Editing a nanobody against a Paenibacillus zinc-finger protein

Target sequence: MEDKMDFICPVCGYDELKQPPYDEKGNESFDVCLCCGFEFGVDDMLFTFEAYRKEWLSNGAKWFFANIQSDNWSVDDQLKNIEKIKPMYTPYNRRKR

Starting nanobody: QVQLVESGGGLVQAGASLRLSCAASGSILSLDVPTVGWYRQAPGKQRELVAAIYEFFDTPNYADSVKGRFTISRDRAKNMVYLQMNSLKPEDTAVYYCNFKFPRNGRAVHSWGQGTQVTVSS

Co-folded model of the target and the binder:
């Protein structure tokens, strides 16, 4: 049974992902967060979630697909969703960095 | 539709340099393409991102295995993306693919080139 909390982007806290970033076995979805643009299984070859978040925030927290950004969107409120994320397997060596 | 054509691959000895080029063309060259990258795929392995330019970030980013040796650059006026590869190692042997990633209709769309073979002999 999938929990709605599995649909939260671990980078930026966007909570309407169409599928979990990684499945129960840790397999990458290869989906992209439409907010921050992180592609799960691709950009984690270059970044930890925290490193990508830092770059994204320092450059204005711009939306990858800005057409869906709501008028009242708050990055600070969205970032709080990260605390809701269950621990998950992150398969591509990023913990060694 | 965006068309990407890679060139510049070849057979070289370890320690050599190569410069890959990616020429972009097509009816949508005015598209805002927020991410361009170079991927590679060695036989029997998954395709991996090795270098990327994120439009919204200050600097390009690289996989640890190529950091300090490879440099990605983009010339928007010429619709070109480049990968300068220095100090090549046998483990860099792969087909290298240029990629444009951009949003469309609520999804990420990837445009790929045909790839160019890089072979590094010891």
């Amino acid at each position: 049974m999938e929990d709605k909390m599995d649909f939260i982007c671990p980078v930026c806290g966007y909570d309407e992902l169409k599928q979990p970033p990684y499945d129960e076995k840790g397999n990458e979805s290869f989906d992209v967060c439409l907010c921050c643009g992180f592609e799960f299984g691709v950009d984690d070859m270059l970044f930890t979630f925290e490193a990508y978040r830092k770059e994204w925030l320092s450059n204005g927290a711009k939306w990858f697909f800005a057409n869906i950004q709501s008028d009242n969107w708050s990055v600070d409120d969205q970032l709080k969703n990260i605390e809701k994320i269950k621990p998950m397997y992150t398969p591509y060596n990023r913990r060694k960095r | 539709q965006v068309q990407l054509v890679e060139s510049g691959g070849g057979l070289v000895q370890a320690g050599a340099s190569l410069r890959l080029s990616c020429a972009a063309s097509g009816s949508i060259l005015s598209l805002d393409v927020p991410t361009v990258g170079w991927y590679r795929q060695a036989p029997g392995k998954q395709r991996e991102l090795v270098a990327a330019i994120y439009e919204f970030f200050d600097t390009p980013n690289y996989a640890d295995s190529v950091k300090g040796r490879f440099t990605i650059s983009r010339d928007r006026a010429k619709n070109m993306v480049y990968l300068q590869m220095n100090s090549l190692k046998p483990e860099d042997t792969a087909v290298y693919y240029c990629n444009f990633k951009f949003p469309r209709n609520g999804r990420a769309v990837h445009s790929w080139g045909q790839g160019t073979q890089v072979t590094v002999s010891s």

The target is a transcription factor zinc-finger domain-containing protein from Paenibacillus. Its site combines acidic Glu39, Asp43 and Glu55 with aliphatic Val32, Val42, Met45 and Leu46 and aromatic Phe47, Tyr52, Trp56, Phe64 and Phe65. All structures and outcomes here are computed predictions, untested by experiment.

Each mutant is compared with the parent, the best design so far. Numbering runs sequentially along each chain, without an antibody scheme.

Problem: Is the F57Y mutant predicted to bind less well than the parent?

Solution: Yes, weaker binding is predicted. In CDR2, Phe57 nestles among the target's Phe47, Tyr52, Glu55 and Trp56. Tyrosine loses the Trp56 contact, perhaps because its hydroxyl suits this largely aromatic patch poorly. The edit is dropped.

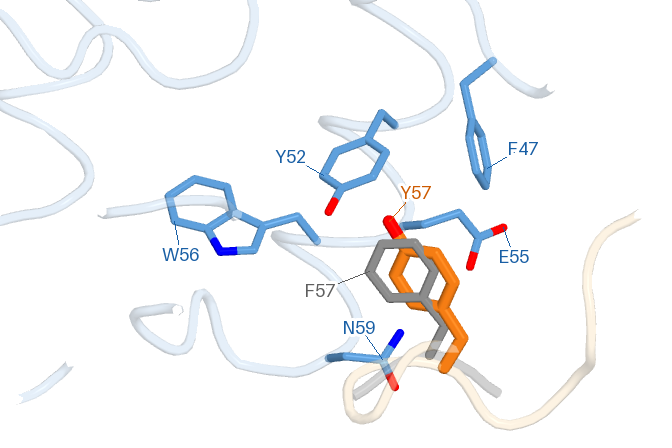
F57Y beside target Phe47, Tyr52, Glu55 and Trp56, with the old side chain gray, the new orange and target residues blue. These views use one predicted model apiece and draw its polar contacts as dashes; the text follows the consensus of the predictions, so the two can differ.

Problem: What does R107S do to the predicted strength of the complex?

Solution: Nothing notable. Arg107 in CDR3 only grazes target Leu34, and serine also makes just glancing contacts, so there seems little to gain or lose. The parent stays.

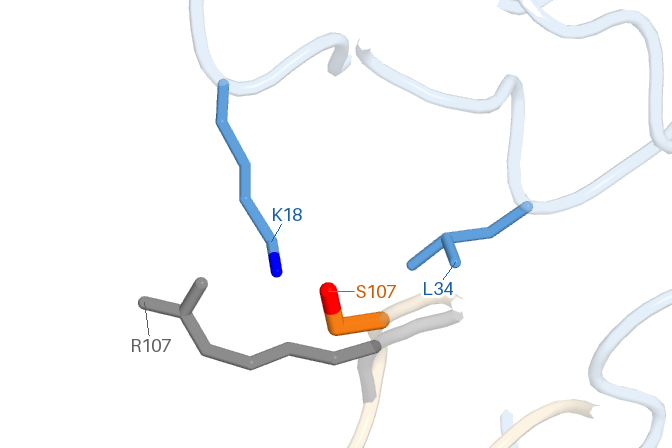
R107S near target Lys18 and Leu34.

Problem: Would P34E with Y54A likely compromise the binder's hold?

Solution: Yes, severely, by prediction. In the parent, CDR1's Pro34 rests against target Phe64, while CDR2's Tyr54 hydrogen-bonds to target Asp43 and lies against Leu46, Phe47 and Tyr52. The mutant cannot be placed reliably and is discarded. Removing the ring or putting a charge beside a nonpolar residue could each be responsible.

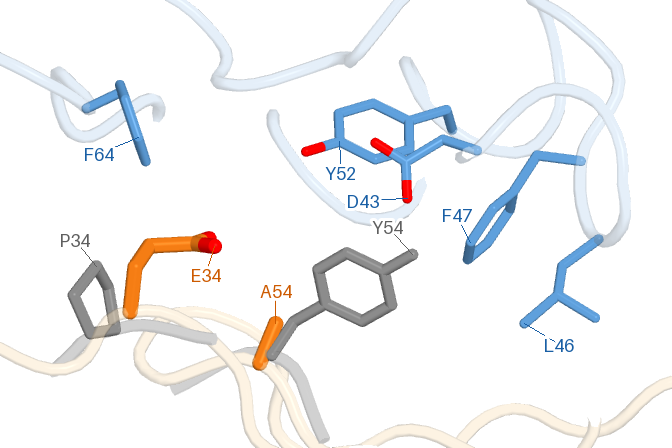
Y54A and P34E with target Asp43, Leu46, Phe47, Tyr52 and Phe64.

Problem: What would you expect from F56W with N105R?

Solution: Roughly unchanged binding is expected. CDR2's Phe56 touches target Lys62 and makes a backbone hydrogen bond to Asn59. Tryptophan instead meets target Gly37, Trp56 and Phe64 and hydrogen-bonds to Tyr52. Losses may offset this: binder Tyr54 leaves target Leu46, and CDR3 position 105 gives up a faint contact with target Phe65. Neither edit is kept.

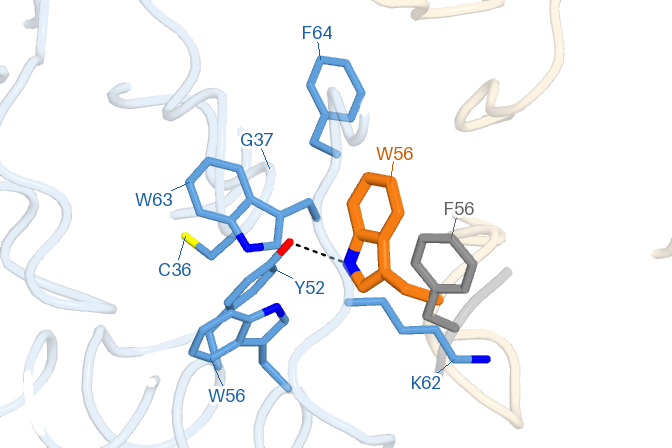
F56W among target Gly37, Tyr52, Trp56, Lys62 and Phe64.

Problem: Is weaker binding predicted for P34V with K101R?

Solution: No, better binding is predicted, and this mutant becomes the parent. Binder Val34 keeps proline's contact with target Phe64. In CDR3, Arg101 retains lysine's salt bridges to target Glu39 and Asp43 but loses its hydrogen bond to the Gly37 backbone. Arginine's broad charged group may span the acids better, though framework contacts also shift and neither edit can be credited alone.

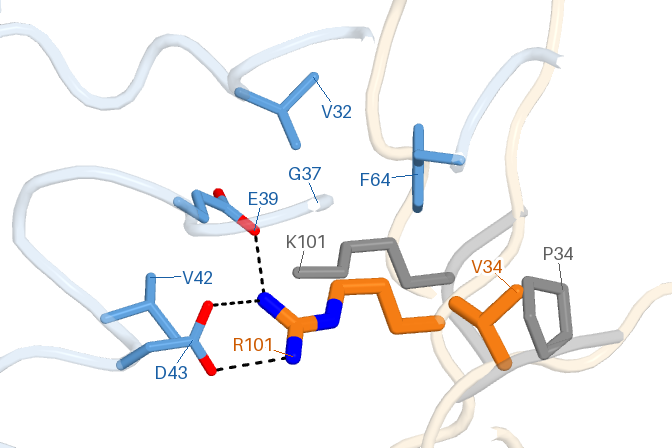
K101R and P34V with target Gly37, Glu39, Asp43 and Phe64.

Problem: What does R101D do to the modelled strength of the complex?

Solution: It weakens the modelled complex greatly. Binder Arg101 pairs with target Glu39 and Asp43, which aspartate would presumably repel. No dependable binding arrangement emerges, and arginine stays.

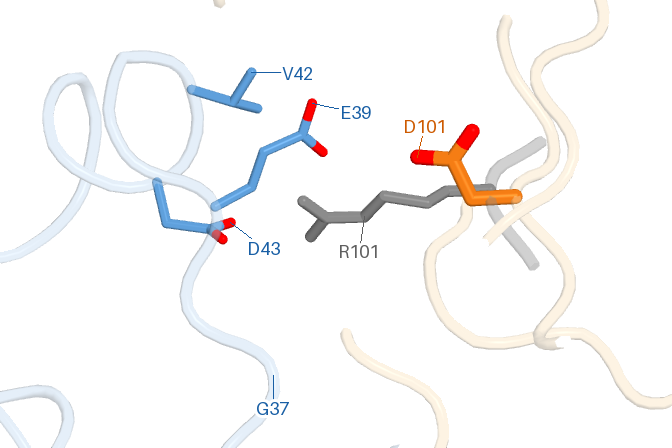
R101D overlaid on the parent's pose, near target Glu39 and Asp43.

Problem: Would R107V likely loosen the binder's hold?

Solution: Unlikely; the predicted hold stays about the same. Like arginine, valine merely brushes target Val32 and Phe64, as befits a peripheral position. The parent is retained.

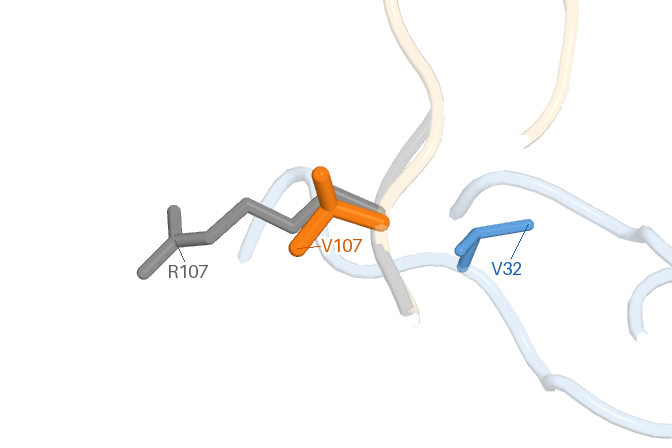
R107V beside target Val32.

Problem: What would you expect if Y54K and N61D were applied together?

Solution: Much weaker binding is expected. Binder Lys54 forms a salt bridge with target Asp43 and still touches Tyr52, but loses tyrosine's contacts with Leu46 and Phe47. CDR2 position 61 stays against target Phe47, now carrying a charge. An ion pair may be a poor substitute for the ring, although either edit could hurt. Both are dropped.

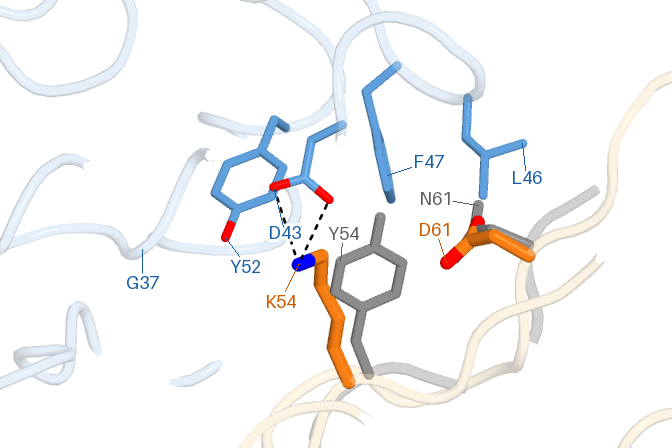
Y54K and N61D with target Asp43, Leu46, Phe47 and Tyr52.

Problem: Is a mutant with R101V and G106I predicted to bind less well?

Solution: Yes, far weaker binding is predicted. Valine cannot reproduce Arg101's salt bridges to target Glu39 and Asp43, and isoleucine adds bulk where CDR3's Gly106 skims target Val32, Leu34 and Phe65. Lost charge is a plausible cause, but the mutant's placement is too uncertain to tell. The parent stands.

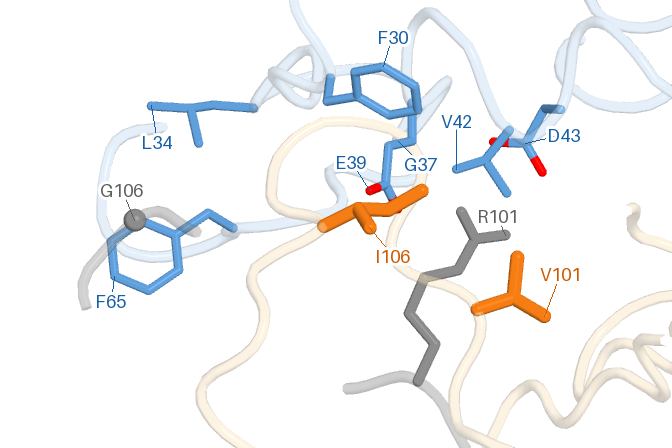
G106I and R101V overlaid on the parent's pose, with target Leu34, Glu39, Asp43 and Phe65.

Problem: What do F56E and H110A do to the computed strength of the complex?

Solution: They are predicted to weaken it sharply and are rejected. Binder Glu56 adds a salt bridge to the existing contact with target Lys62, but alanine removes the hydrogen bond and packing between CDR3's His110 and target Glu39. Contacts with target Met45 and Val32 also go. Since position 56 tolerates tryptophan, suspicion leans toward H110A, without proof.

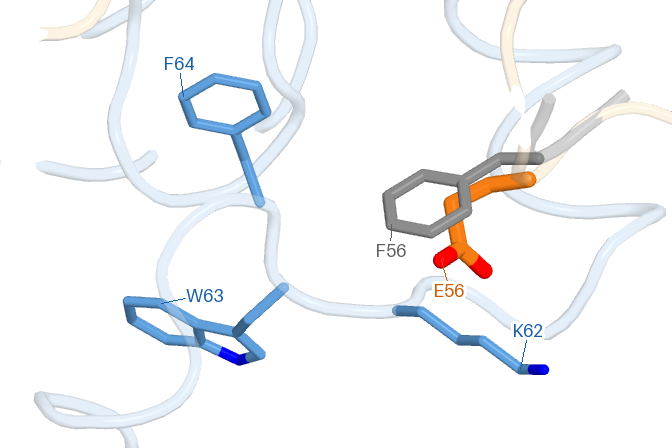
F56E near target Lys62, Trp63 and Phe64.

Problem: Would P103R likely compromise the hold on the target?

Solution: Unlikely; the hold is predicted to tighten. CDR3's Pro103 lies against target Phe64. Arginine preserves that contact and adds a hydrogen bond to the Phe64 backbone, which proline cannot donate and which may explain the gain. Binder His110 also reaches target Val42. This mutant becomes the parent.

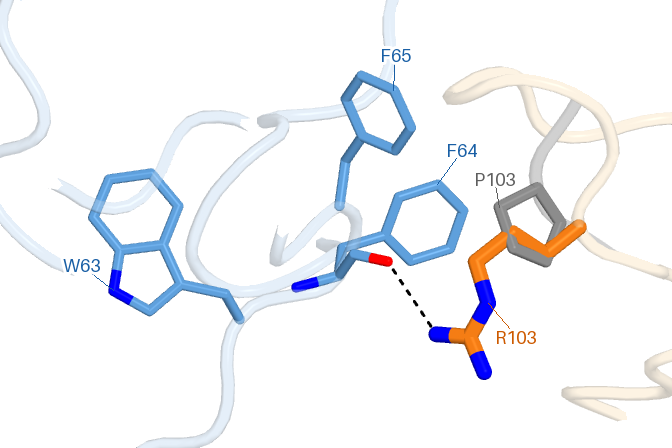
P103R beside target Trp63, Phe64 and Phe65.

Problem: What would you expect from E55P with R104A?

Solution: Weaker binding is expected. Neither binder position, 55 in CDR2 or 104 in CDR3, touches the target consistently before or after, so the contacts do not explain the result. Neither edit is kept.

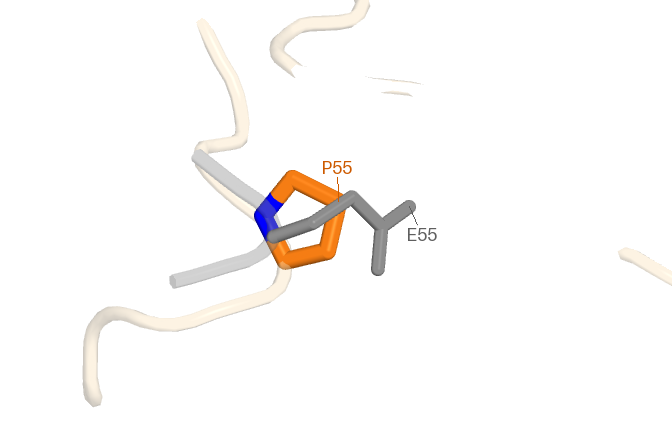
E55P, with no target residue close enough to draw.

Problem: Is poorer binding predicted with F56I and G106L?

Solution: No, comparable binding is predicted. Binder position 56 makes only light contact either way. Leu106 settles against target Phe65, which glycine only skims, yet the added contact brings no evident net benefit. The parent stays.

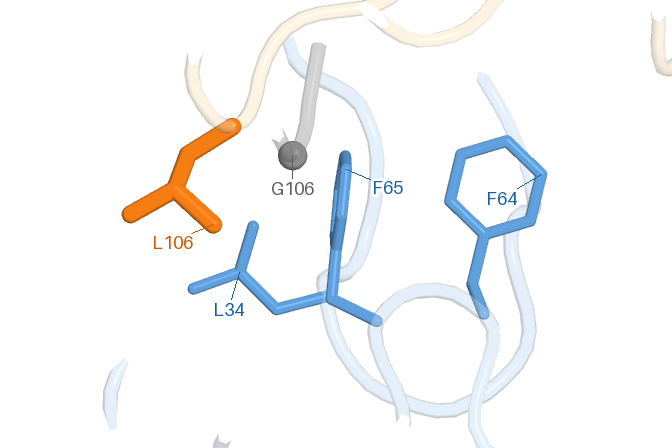
G106L with target Leu34, Phe64 and Phe65.

Problem: What do L29D and F56I do to the predicted strength of the complex?

Solution: Nothing notable. CDR1 position 29 has no lasting target contact as leucine or aspartate, and binder Ile56, like phenylalanine, just grazes target Asn59. Both edits are set aside.

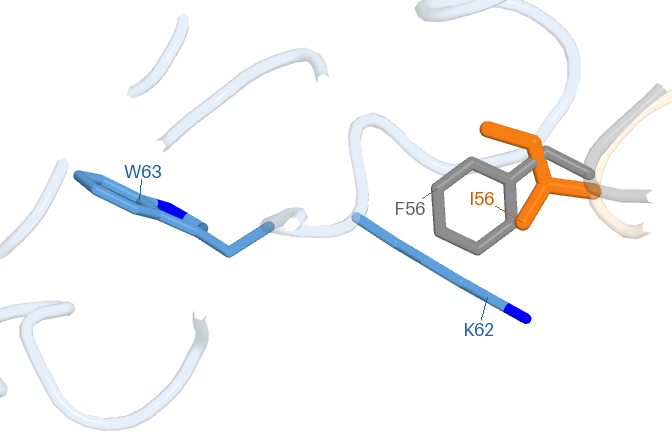
F56I near target Lys62 and Trp63.

Problem: Would D32L with A108V likely compromise the hold?

Solution: Yes, a weaker hold is predicted. CDR3's Ala108 sits against target Val32, and valine additionally reaches Phe64. CDR1 position 32 makes no stable target contact in either form. These contacts leave the decline unexplained, and the parent is retained.

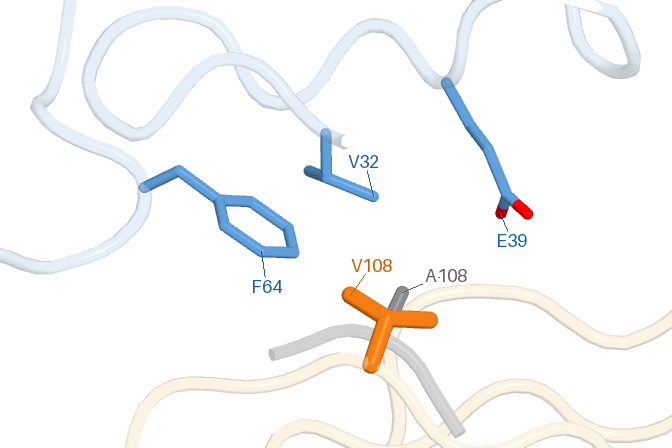
A108V beside target Val32, Glu39 and Phe64.

Problem: What would you expect if R103F and H110R were applied together?

Solution: Much weaker binding is expected. Binder Phe103 spreads over target Val32, Gly37, Phe64 and Phe65 but forfeits the backbone hydrogen bond. Binder Arg110 forms a salt bridge with target Glu39 but loses histidine's packing against Glu39 and Val42. The parent's particular fit may matter more than added nonpolar contact or ion pairing. Both edits are dropped.

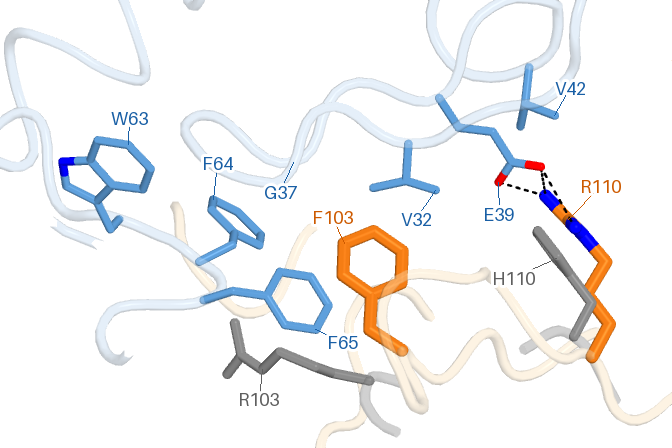
R103F and H110R with target Val32, Glu39, Val42, Phe64 and Phe65.

Problem: Is a mutant with R101M and R103H predicted to bind less well?

Solution: Yes, weaker binding is predicted. Both new side chains touch target Phe64, and histidine also meets Phe65. However, Arg101's salt bridges to target Glu39 and Asp43 disappear, as does Arg103's hydrogen bond to the target backbone. The new packing apparently cannot compensate, so the parent stays.

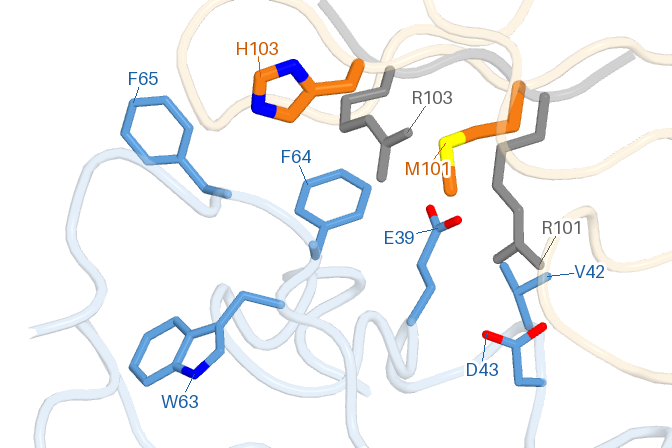
R101M and R103H with target Glu39, Asp43, Phe64 and Phe65.

The best design carries P34V, K101R and P103R. It has a confidently modelled interface and is predicted to bind far better than the starting nanobody.

Final sequence: QVQLVESGGGLVQAGASLRLSCAASGSILSLDVVTVGWYRQAPGKQRELVAAIYEFFDTPNYADSVKGRFTISRDRAKNMVYLQMNSLKPEDTAVYYCNFRFRRNGRAVHSWGQGTQVTVSS

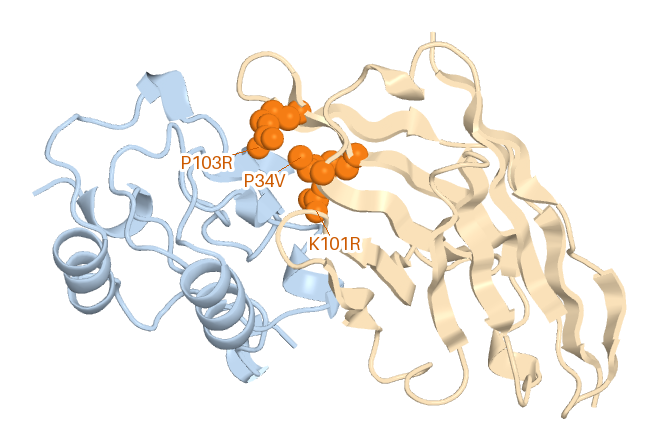
The final complex, with the target pale blue, the binder pale orange and side chains that differ from the start as orange spheres.

Against this target, the predictions favor a positive side chain at binder position 101, arginine in the best design, facing target Glu39 and Asp43. They also favor binder Arg103 reaching the backbone of target Phe64, and binder His110 meeting target Glu39 and Val42. In CDR2, they favor Tyr54 and Phe57 against the target's aromatic patch around Phe47 and Tyr52, with the binder's tyrosine also hydrogen-bonding to target Asp43. Framework Leu49 covers target Met45 and Leu46, and the binder's small Ala108 sits on target Val32. Support for the choices at 54, 108 and 110 comes only from paired edits, and position 49 is untested.

Binder position 107 tolerates serine or valine, and 56 accepts other bulky nonpolar residues. The predictions argue against reversing or removing the charge at 101, adding a hydroxyl at 57, giving up the ring at 54, or trading CDR3's hydrogen bonds and salt bridges for more nonpolar contact.